A tyrosine at the end of a β-strand, with helical residues on one side and a loop bearing two arginines on the other, marked the binding site on this bacterial YbgC/FadM family acyl-CoA thioesterase.

The target sequence was: MPEKKKTLVKVRNHHIDAYGHVNNAQYLTYLEDARTDFFEELGYSLARLADRRIQVHLTEVTLQYRRPAQLMDILEIYGWFIEIDKRKATWQHEIYNKETGKLIVTGTATGMFLENGKLSTVPSDIREAMMTIYIPNGKKPA

The starting design, an 80-residue minibinder, was: SESLSAAIVRALARALEQYERENGGPLRISEDADDDDGVVTVRFLIFPADEFPPPDTSPSSRTYVFEFDGLVFVIVLRVN

The two are predicted to dock like this:
């Protein structure tokens, strides 16, 4: 898949609900951690964003739960942008079970950019980096 | 401010707990949902407390509203 970021997460004991599956709210934490990793890979660590007084404020998250995950599963978590607007951007995410290849969760996350606590445009250097993993309404093969 | 991510997770967890109380059981995901039937969709909206959107009126959805630290969290849960 061209221009998608990927990271791996192992399901741990404290992620599991009473039914032996990953708690549905836990996927939000997996995805937040993945987005942090992907931004760091693009050159924008949390520390670097903080130094520039840039924040990204989530305004909408969607999740679609297709299959549960279980203790010690290894999850492949993907992320790429499907929208990059003047002041906001939207991630698309997919989570697969690494061993079975089956889709566990899909979702989106929309964030607004803030500078010094006020709504701002997406800074041009950050937009340029985000464009390297932008896949608009069609997918191109690698 | 530094706990926004944790607040988002807690808001969803509280909505799921409320769902369990209302329906006598947890939200379950089918282990063999290879089609779109039984797919659970969650939409989570976050906005300042002085902006309160109307609830989703879809017959197949439920809306849970929570307020934390001047933010309103609206969770719309739908089971196909």
């Amino acid at each position: 898949m061209p221009e998608k970021k990927k990271t791996l997460v192992k399901v741990r004991n404290h992620h599991i609900d009473a039914y032996g599956h990953v708690n549905n709210a836990q996927y939000l934490t997996y995805l937040e951690d993945a987005r942090t990793d992907f931004f760091e890979e693009l050159g924008y660590s949390l520390a670097r964003l903080a130094d520039r007084r840039i924040q990204v404020h989530l305004t909408e998250v969607t999740l679609q739960y297709r299959r549960p995950a279980q203790l010690m599963d290894i999850l492949e978590i993907y992320g790429w942008f499907i929208e990059i607007d003047k002041r906001k951007a939207t991630w698309q995410h997919e989570i697969y079970n690494k061993e079975t290849g089956k889709l566990i969760v899909t979702g989106t996350a929309t964030g607004m950019f803030l500078e010094n606590g006020k709504l701002s445009t997406v800074p041009s250097d950050i937009r340029e980096a985000m464009m390297t993993i932008y896949i608009p309404n069609g997918k191109k093969p690698a | 401010s530094e706990s926004l991510s944790a607040a988002i997770v807690r808001a969803l967890a509280r909505a799921l707990e409320q769902y369990e109380r209302e329906n006598g059981g947890p939200l379950r995901i089918s282990e063999d949902a290879d089609d779109d039937d039984g797919v659970v969709t969650v939409r989570f909206l976050i906005f300042p407390a002085d902006e309160f959107p109307p609830p989703d009126t879809s017959p197949s959805s439920r809306t849970y509203v929570f307020e934390f630290d001047g933010l309103v969290f609206v969770i719309v849960l739908r089971v196909n």

All structures and outcomes described here were computed, and none was measured at the bench.

The binder's first strand paired with the target's strand, with Val40, Val42, Phe44 and Ile46 making backbone hydrogen bonds to target Tyr65, Leu63, Val61 and Thr59, respectively. Its first helix lay across target Ala25, Leu28 and Leu58, and the loop between helix and strand reached target Arg66, Arg67 and Pro68. Each variant was built on and compared with the current lead, initially the starting design.

The first variant was E31D+R43M. In the binder's loop, Glu31 had hydrogen-bonded to target His21 and rested against Pro68, while Arg43 on its strand had formed a salt bridge with target Glu60 and touched Thr62. In the prediction, the pair made the binder less sticky toward the target, and it was dropped. The complex could not be modelled reliably, leaving no new contacts to inspect. Aspartate has a shorter reach than glutamate and methionine cannot form a salt bridge, so either mutation might have been responsible.

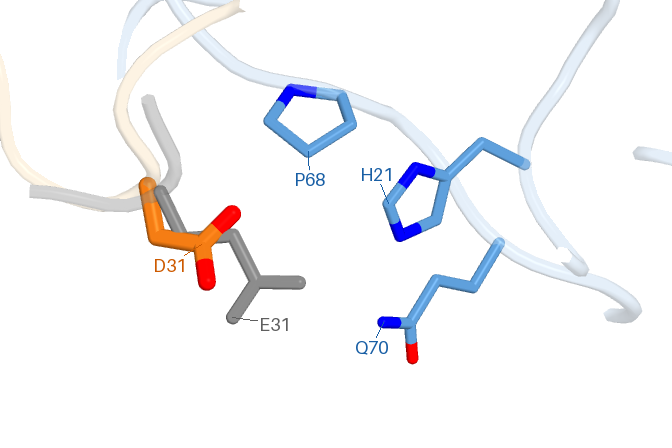
The E31D site, with the old side chain in gray, the new one in orange, and target His21, Pro68 and Gln70 in blue. These views use one predicted model apiece and draw its polar contacts as dashes; the text follows the consensus of the predictions, so the two can differ.

L4Q+S30P changed binder Leu4, a helix residue lying against target His57, and Ser30, a loop residue that only grazed target Arg66, Arg67 and Pro68. This variant was predicted to outbind the current lead and took its place. Gln4 kept the His57 contact, touched Leu58 and hydrogen-bonded to that residue's backbone, while Pro30 stayed as peripheral as the serine. Elsewhere, binder Phe44 gained contact with target Leu28. The amide may have anchored the helix and the proline may have stiffened the loop, but neither was tested alone.

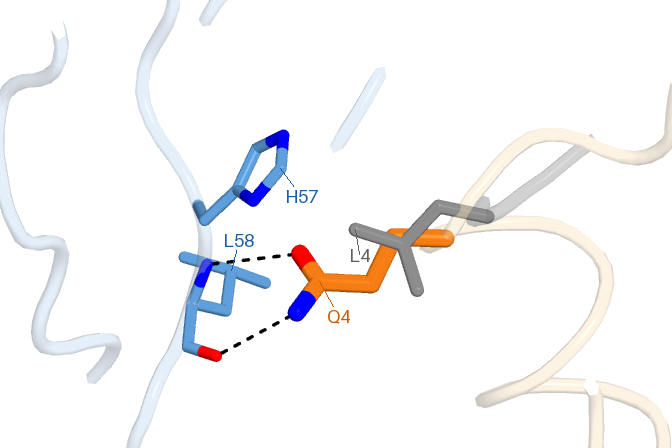
L4Q beside target His57 and Leu58.

Next, D32N removed the charge from binder Asp32, a loop residue with no lasting hold on the target. Predicted binding was essentially unaffected, and the aspartate stayed. Asn32 merely brushed target Arg67, suggesting that in this design the position had little to lose or gain.

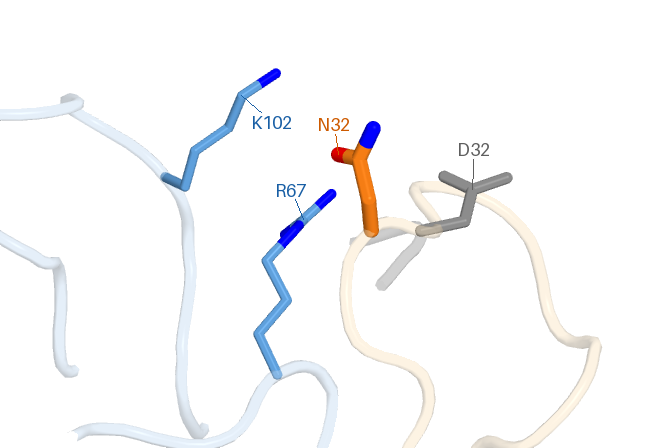
D32N with target Arg67 and Lys102.

Q4N+P26D shortened binder Gln4, which had engaged target His57 and Leu58, and replaced Pro26, a loop residue resting on target Tyr19. The likely effect was that binding became neither stronger nor weaker, so the pair was not kept. Asn4 preserved the hydrogen bond to the Leu58 backbone and added one to His57. Asp26 still touched Tyr19, although binder Glu20 lost its hydrogen bond to that tyrosine. Either amide seemed able to serve at position 4, though the two mutations could have offset each other.

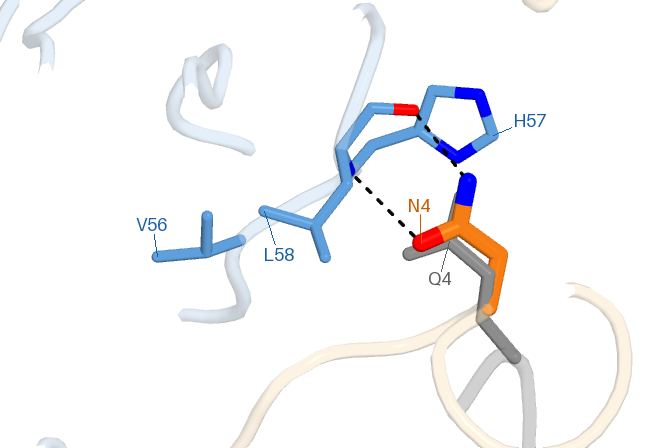
Q4N with target Val56, His57 and Leu58.

S5L put a hydrophobic side chain in place of binder Ser5, a helix residue hydrogen-bonded to target Glu32. With this mutation, affinity was expected to stay put, and the current lead stood. Leu5 lay against target Leu28, Thr29 and Glu32 but gave up the hydrogen bond. The added packing may simply have compensated for the lost polar interaction.

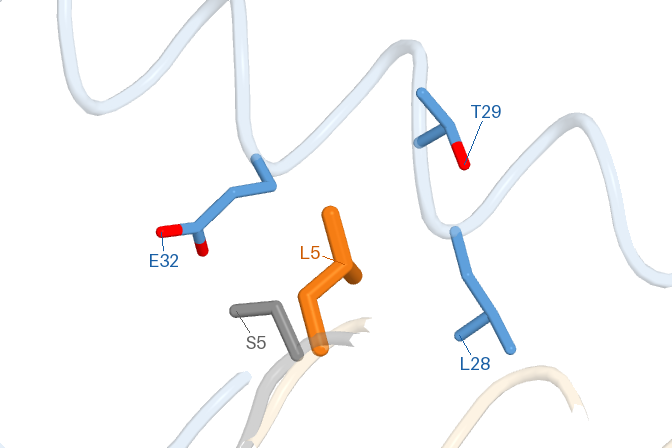
S5L beside target Leu28, Thr29 and Glu32.

S5T replaced the same serine while retaining a hydroxyl, the kind of group it had offered target Glu32. The calculation placed this variant level with the current lead, and Ser5 remained. Thr5 kept the hydrogen bond and added contact with target Leu28. The binder's loop also gained interactions with target Arg66 and Arg67, while its Glu20 lost the bond to target Tyr19. With serine, leucine and threonine faring alike, position 5 appeared tolerant.

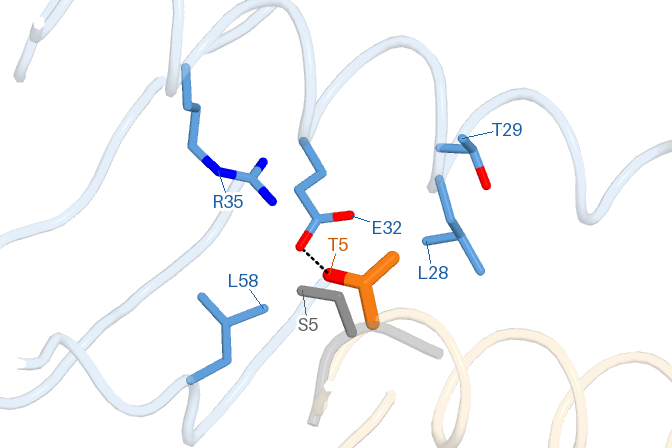
S5T among target Leu28, Thr29, Glu32, Arg35 and Leu58.

I8L exchanged binder Ile8, which sat in the helix against target Leu58, for its isomer. The modelled binder became stickier toward the target, and this variant became the current lead. Leu8 now leaned on target Leu28. Leucine branches farther from the backbone than isoleucine and is more readily accommodated in a helix, so a better fit, a steadier helix or both could explain the gain.

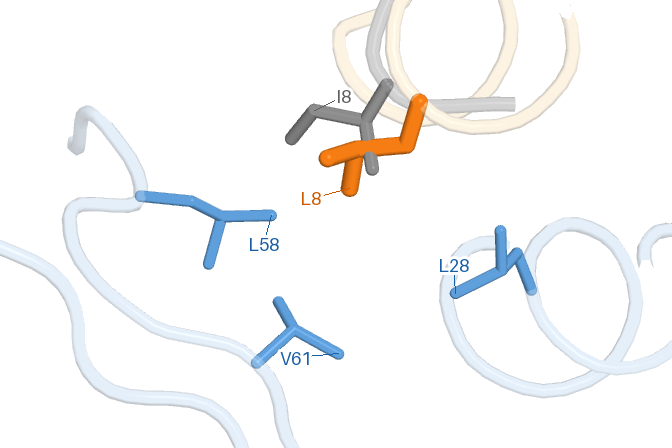
I8L with target Leu28, Leu58 and Val61.

D34Y introduced an aromatic ring at binder Asp34, a loop residue that had formed a salt bridge with target Arg67 and hydrogen-bonded through its backbone to Arg66. The variant matched the current lead in predicted binding and was not adopted. Tyr34 lost both interactions and only skimmed target Arg67 and Lys102. Salt bridges in loops often compete with water and contribute little, which may be why this one proved dispensable.

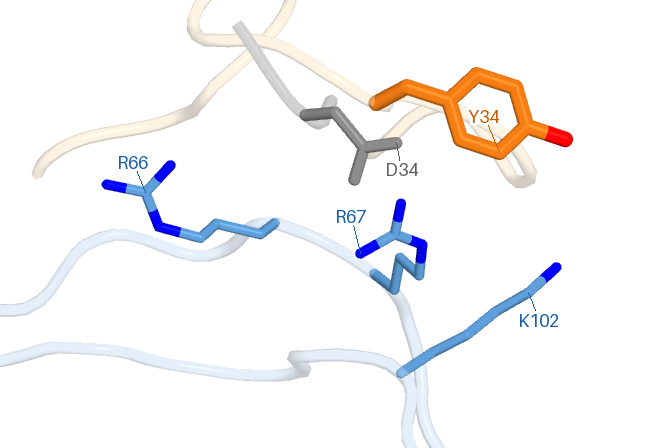
D34Y with target Arg66, Arg67 and Lys102.

L45R was then examined, placing a positive charge on the binder's strand where Leu45 had touched target Glu60. Computed binding was about unchanged, and the leucine was retained. Arg45 formed no salt bridge with Glu60 and made only glancing contact with Thr59. A nearby opposite charge does not guarantee an ion pair, and the leucine's own contact apparently mattered little.

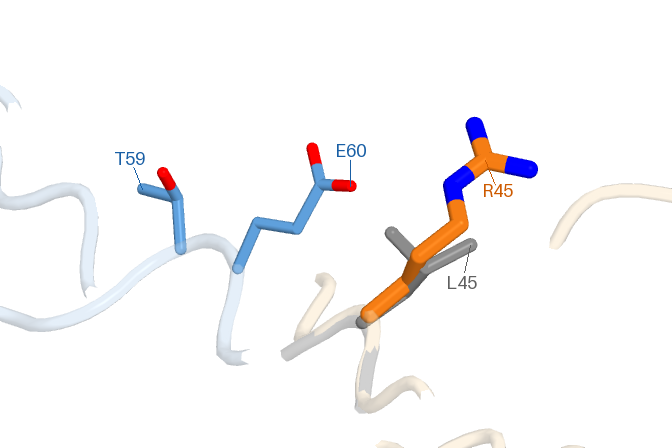
L45R beside target Thr59 and Glu60.

V42Y enlarged binder Val42, a strand residue that paired with the backbone of target Leu63 and sat against Tyr65. The predicted effect was that binding became far weaker, and the mutation was rejected. Tyr42 kept those interactions and even added packing with Leu63 and a hydrogen bond to target Asn24, so the contacts alone did not explain the loss. One possibility is that a large ring strained a space better suited to a compact, strand-favoring valine.

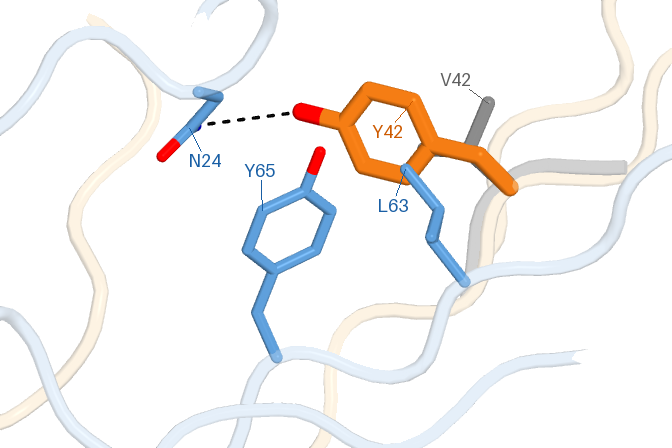
V42Y with target Asn24, Leu63 and Tyr65.

I29R put a long, charged side chain at binder Ile29, a loop residue nestled among target Asn24, Tyr65, Arg67 and Pro68. Affinity was expected to decrease as a result, so the isoleucine stayed. Arg29 left those partners, lying instead against target Arg66 and hydrogen-bonding to its backbone. Binder Asp35 also traded its backbone bond to Arg66 for a salt bridge with Arg67. The new polar interactions probably could not replace the hydrophobic cover over Tyr65 and Pro68.

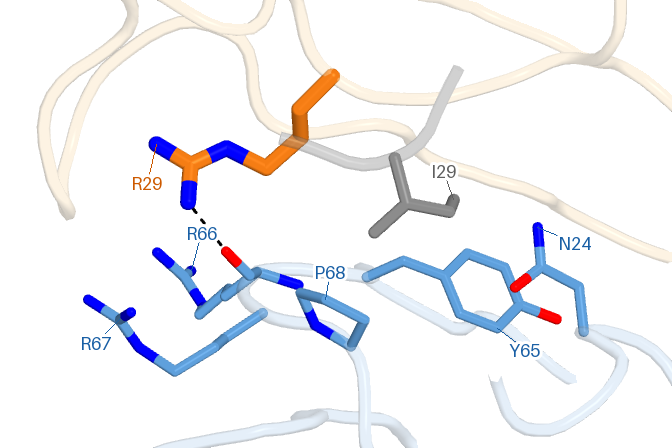
I29R among target Asn24, Tyr65, Arg66, Arg67 and Pro68.

F44Y added a hydroxyl to binder Phe44, whose ring lay on target Leu28 and Val61 while its backbone paired with Val61. The prediction put this variant below the current lead, and it was set aside. Tyr44 held the same contacts, reached target Leu63 and hydrogen-bonded to Tyr65. Again, extra contacts did not account for the outcome. Stripping water from a hydroxyl in these largely hydrophobic surroundings may have cost more than the new bond returned.

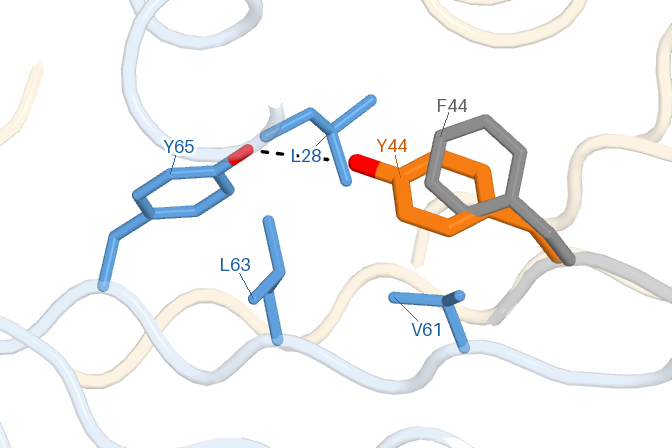
F44Y with target Leu28, Val61, Leu63 and Tyr65.

D56P altered binder Asp56, which lay in a loop beyond the pairing strand and had no persistent contact with the target. The mutation was predicted to make the binder stickier, and it was carried forward. Pro56 did not engage the target either, so the contacts offered no explanation. Proline restricts the backbone and might have helped indirectly by steadying the binder's fold.

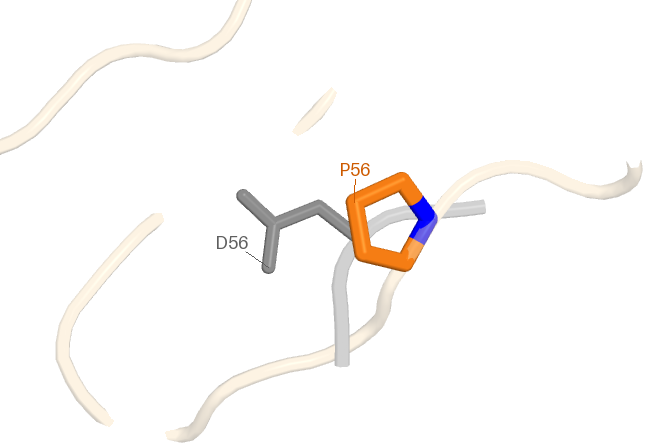
D56P, with no target residue near enough to be drawn.

D35G removed the side chain of binder Asp35, a loop residue that hydrogen-bonded to target Arg66 through its backbone. The variant was computed to outbind the current lead and replaced it. Gly35 kept that bond. In the binder's helix, Gln4 gained a hydrogen bond to the backbone of target Val56, and the Ser5 backbone gained one to target Glu32. Meanwhile, binder Asp36 lost its salt bridge with Arg66, and Ile29 its contact with Arg67. Glycine's backbone freedom may have eased the loop and let the rest of the binder settle.

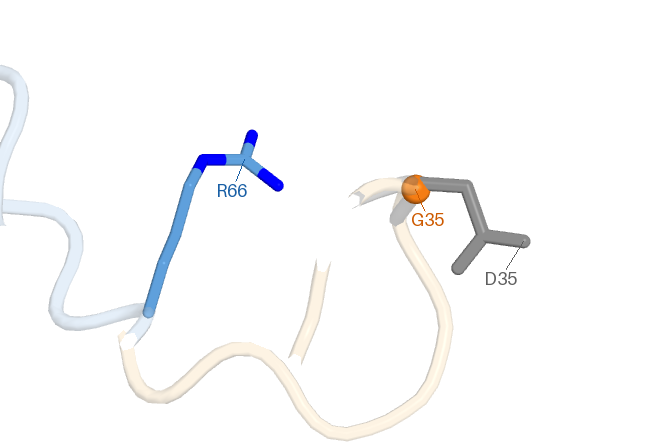
D35G beside target Arg66.

D36E lengthened the neighboring binder residue, Asp36, which by now made only slight contact with target Arg66. Modelled binding was neither enhanced nor diminished, and the mutation was not kept. Glu36 found no stable partner on the target. The extra reach did not restore the salt bridge, perhaps because the side chain remained mostly in solvent.

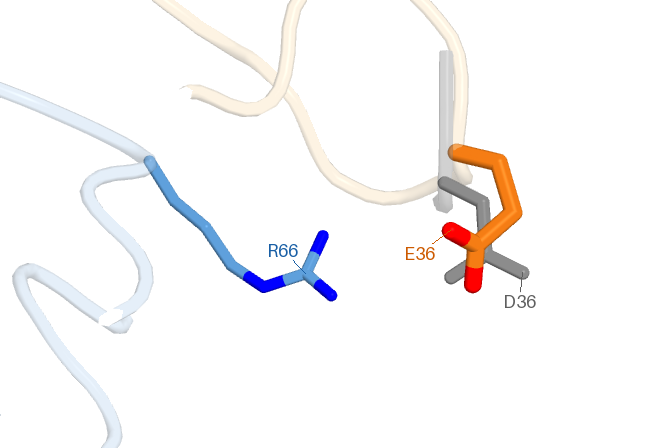
D36E with target Arg66.

V9K placed a lysine in the binder's helix where Val9 had rested on target Ala25 and Leu28. The likely effect was binding of about the same strength, so the valine remained. Lys9 kept both contacts and hydrogen-bonded to target Gln26 and Thr29. Its hydrocarbon stem probably stood in for valine, while the new bonds may only have repaid the cost of ordering a flexible, well-hydrated side chain.

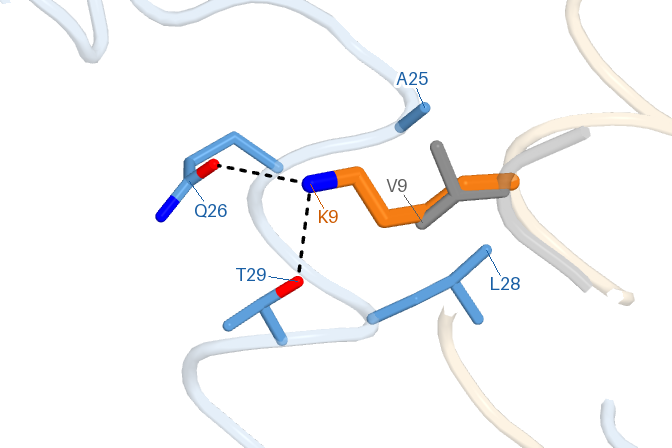
V9K with target Ala25, Gln26, Leu28 and Thr29.

The best design overall carried L4Q+I8L+S30P+D35G+D56P. It was predicted to bind far better than the starting design, and its interface was modelled with confidence.

Its sequence was: SESQSAALVRALARALEQYERENGGPLRIPEDADGDDGVVTVRFLIFPADEFPPPPTSPSSRTYVFEFDGLVFVIVLRVN

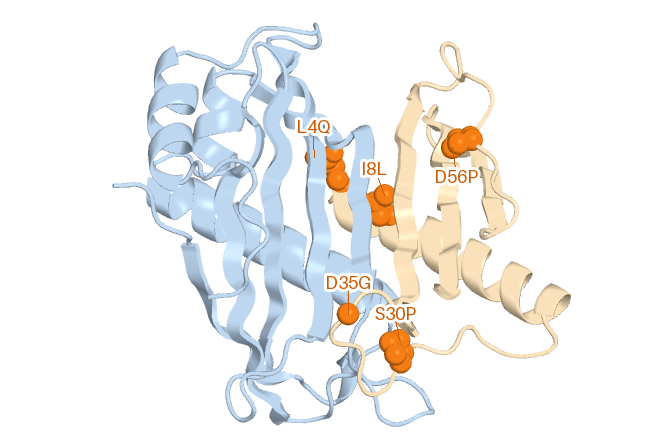
The whole final complex, with the target in pale blue, the binder in pale orange and the side chains that differ from the start as orange spheres.

Taken together, the predictions favored a binder whose strand paired with the target from Thr59 to Tyr65 through binder positions 40, 42, 44 and 46. Around that pairing they preferred nonpolar side chains: a compact valine at 42, phenylalanine at 44, and isoleucine at 29 to cover target Tyr65 and Pro68. On the binder's helix they favored leucine at 8, against target Leu28 and Val61. An amide at 4 that could reach the target's backbone also appeared suitable, although its benefit was seen only alongside Pro30. In the binder's loops, glycine at 35 and proline at 56 each helped, probably by shaping the backbone.

Binder positions 5, 9, 32, 34, 36 and 45 accepted the replacements tried without predicted gain or loss. The changes the predictions disfavored were tyrosine at 42 above all, tyrosine at 44, arginine at 29, and the combination E31D+R43M. Around target Tyr65, they consistently preferred the existing hydrophobic fit to a larger, more polar side chain offering a new hydrogen bond.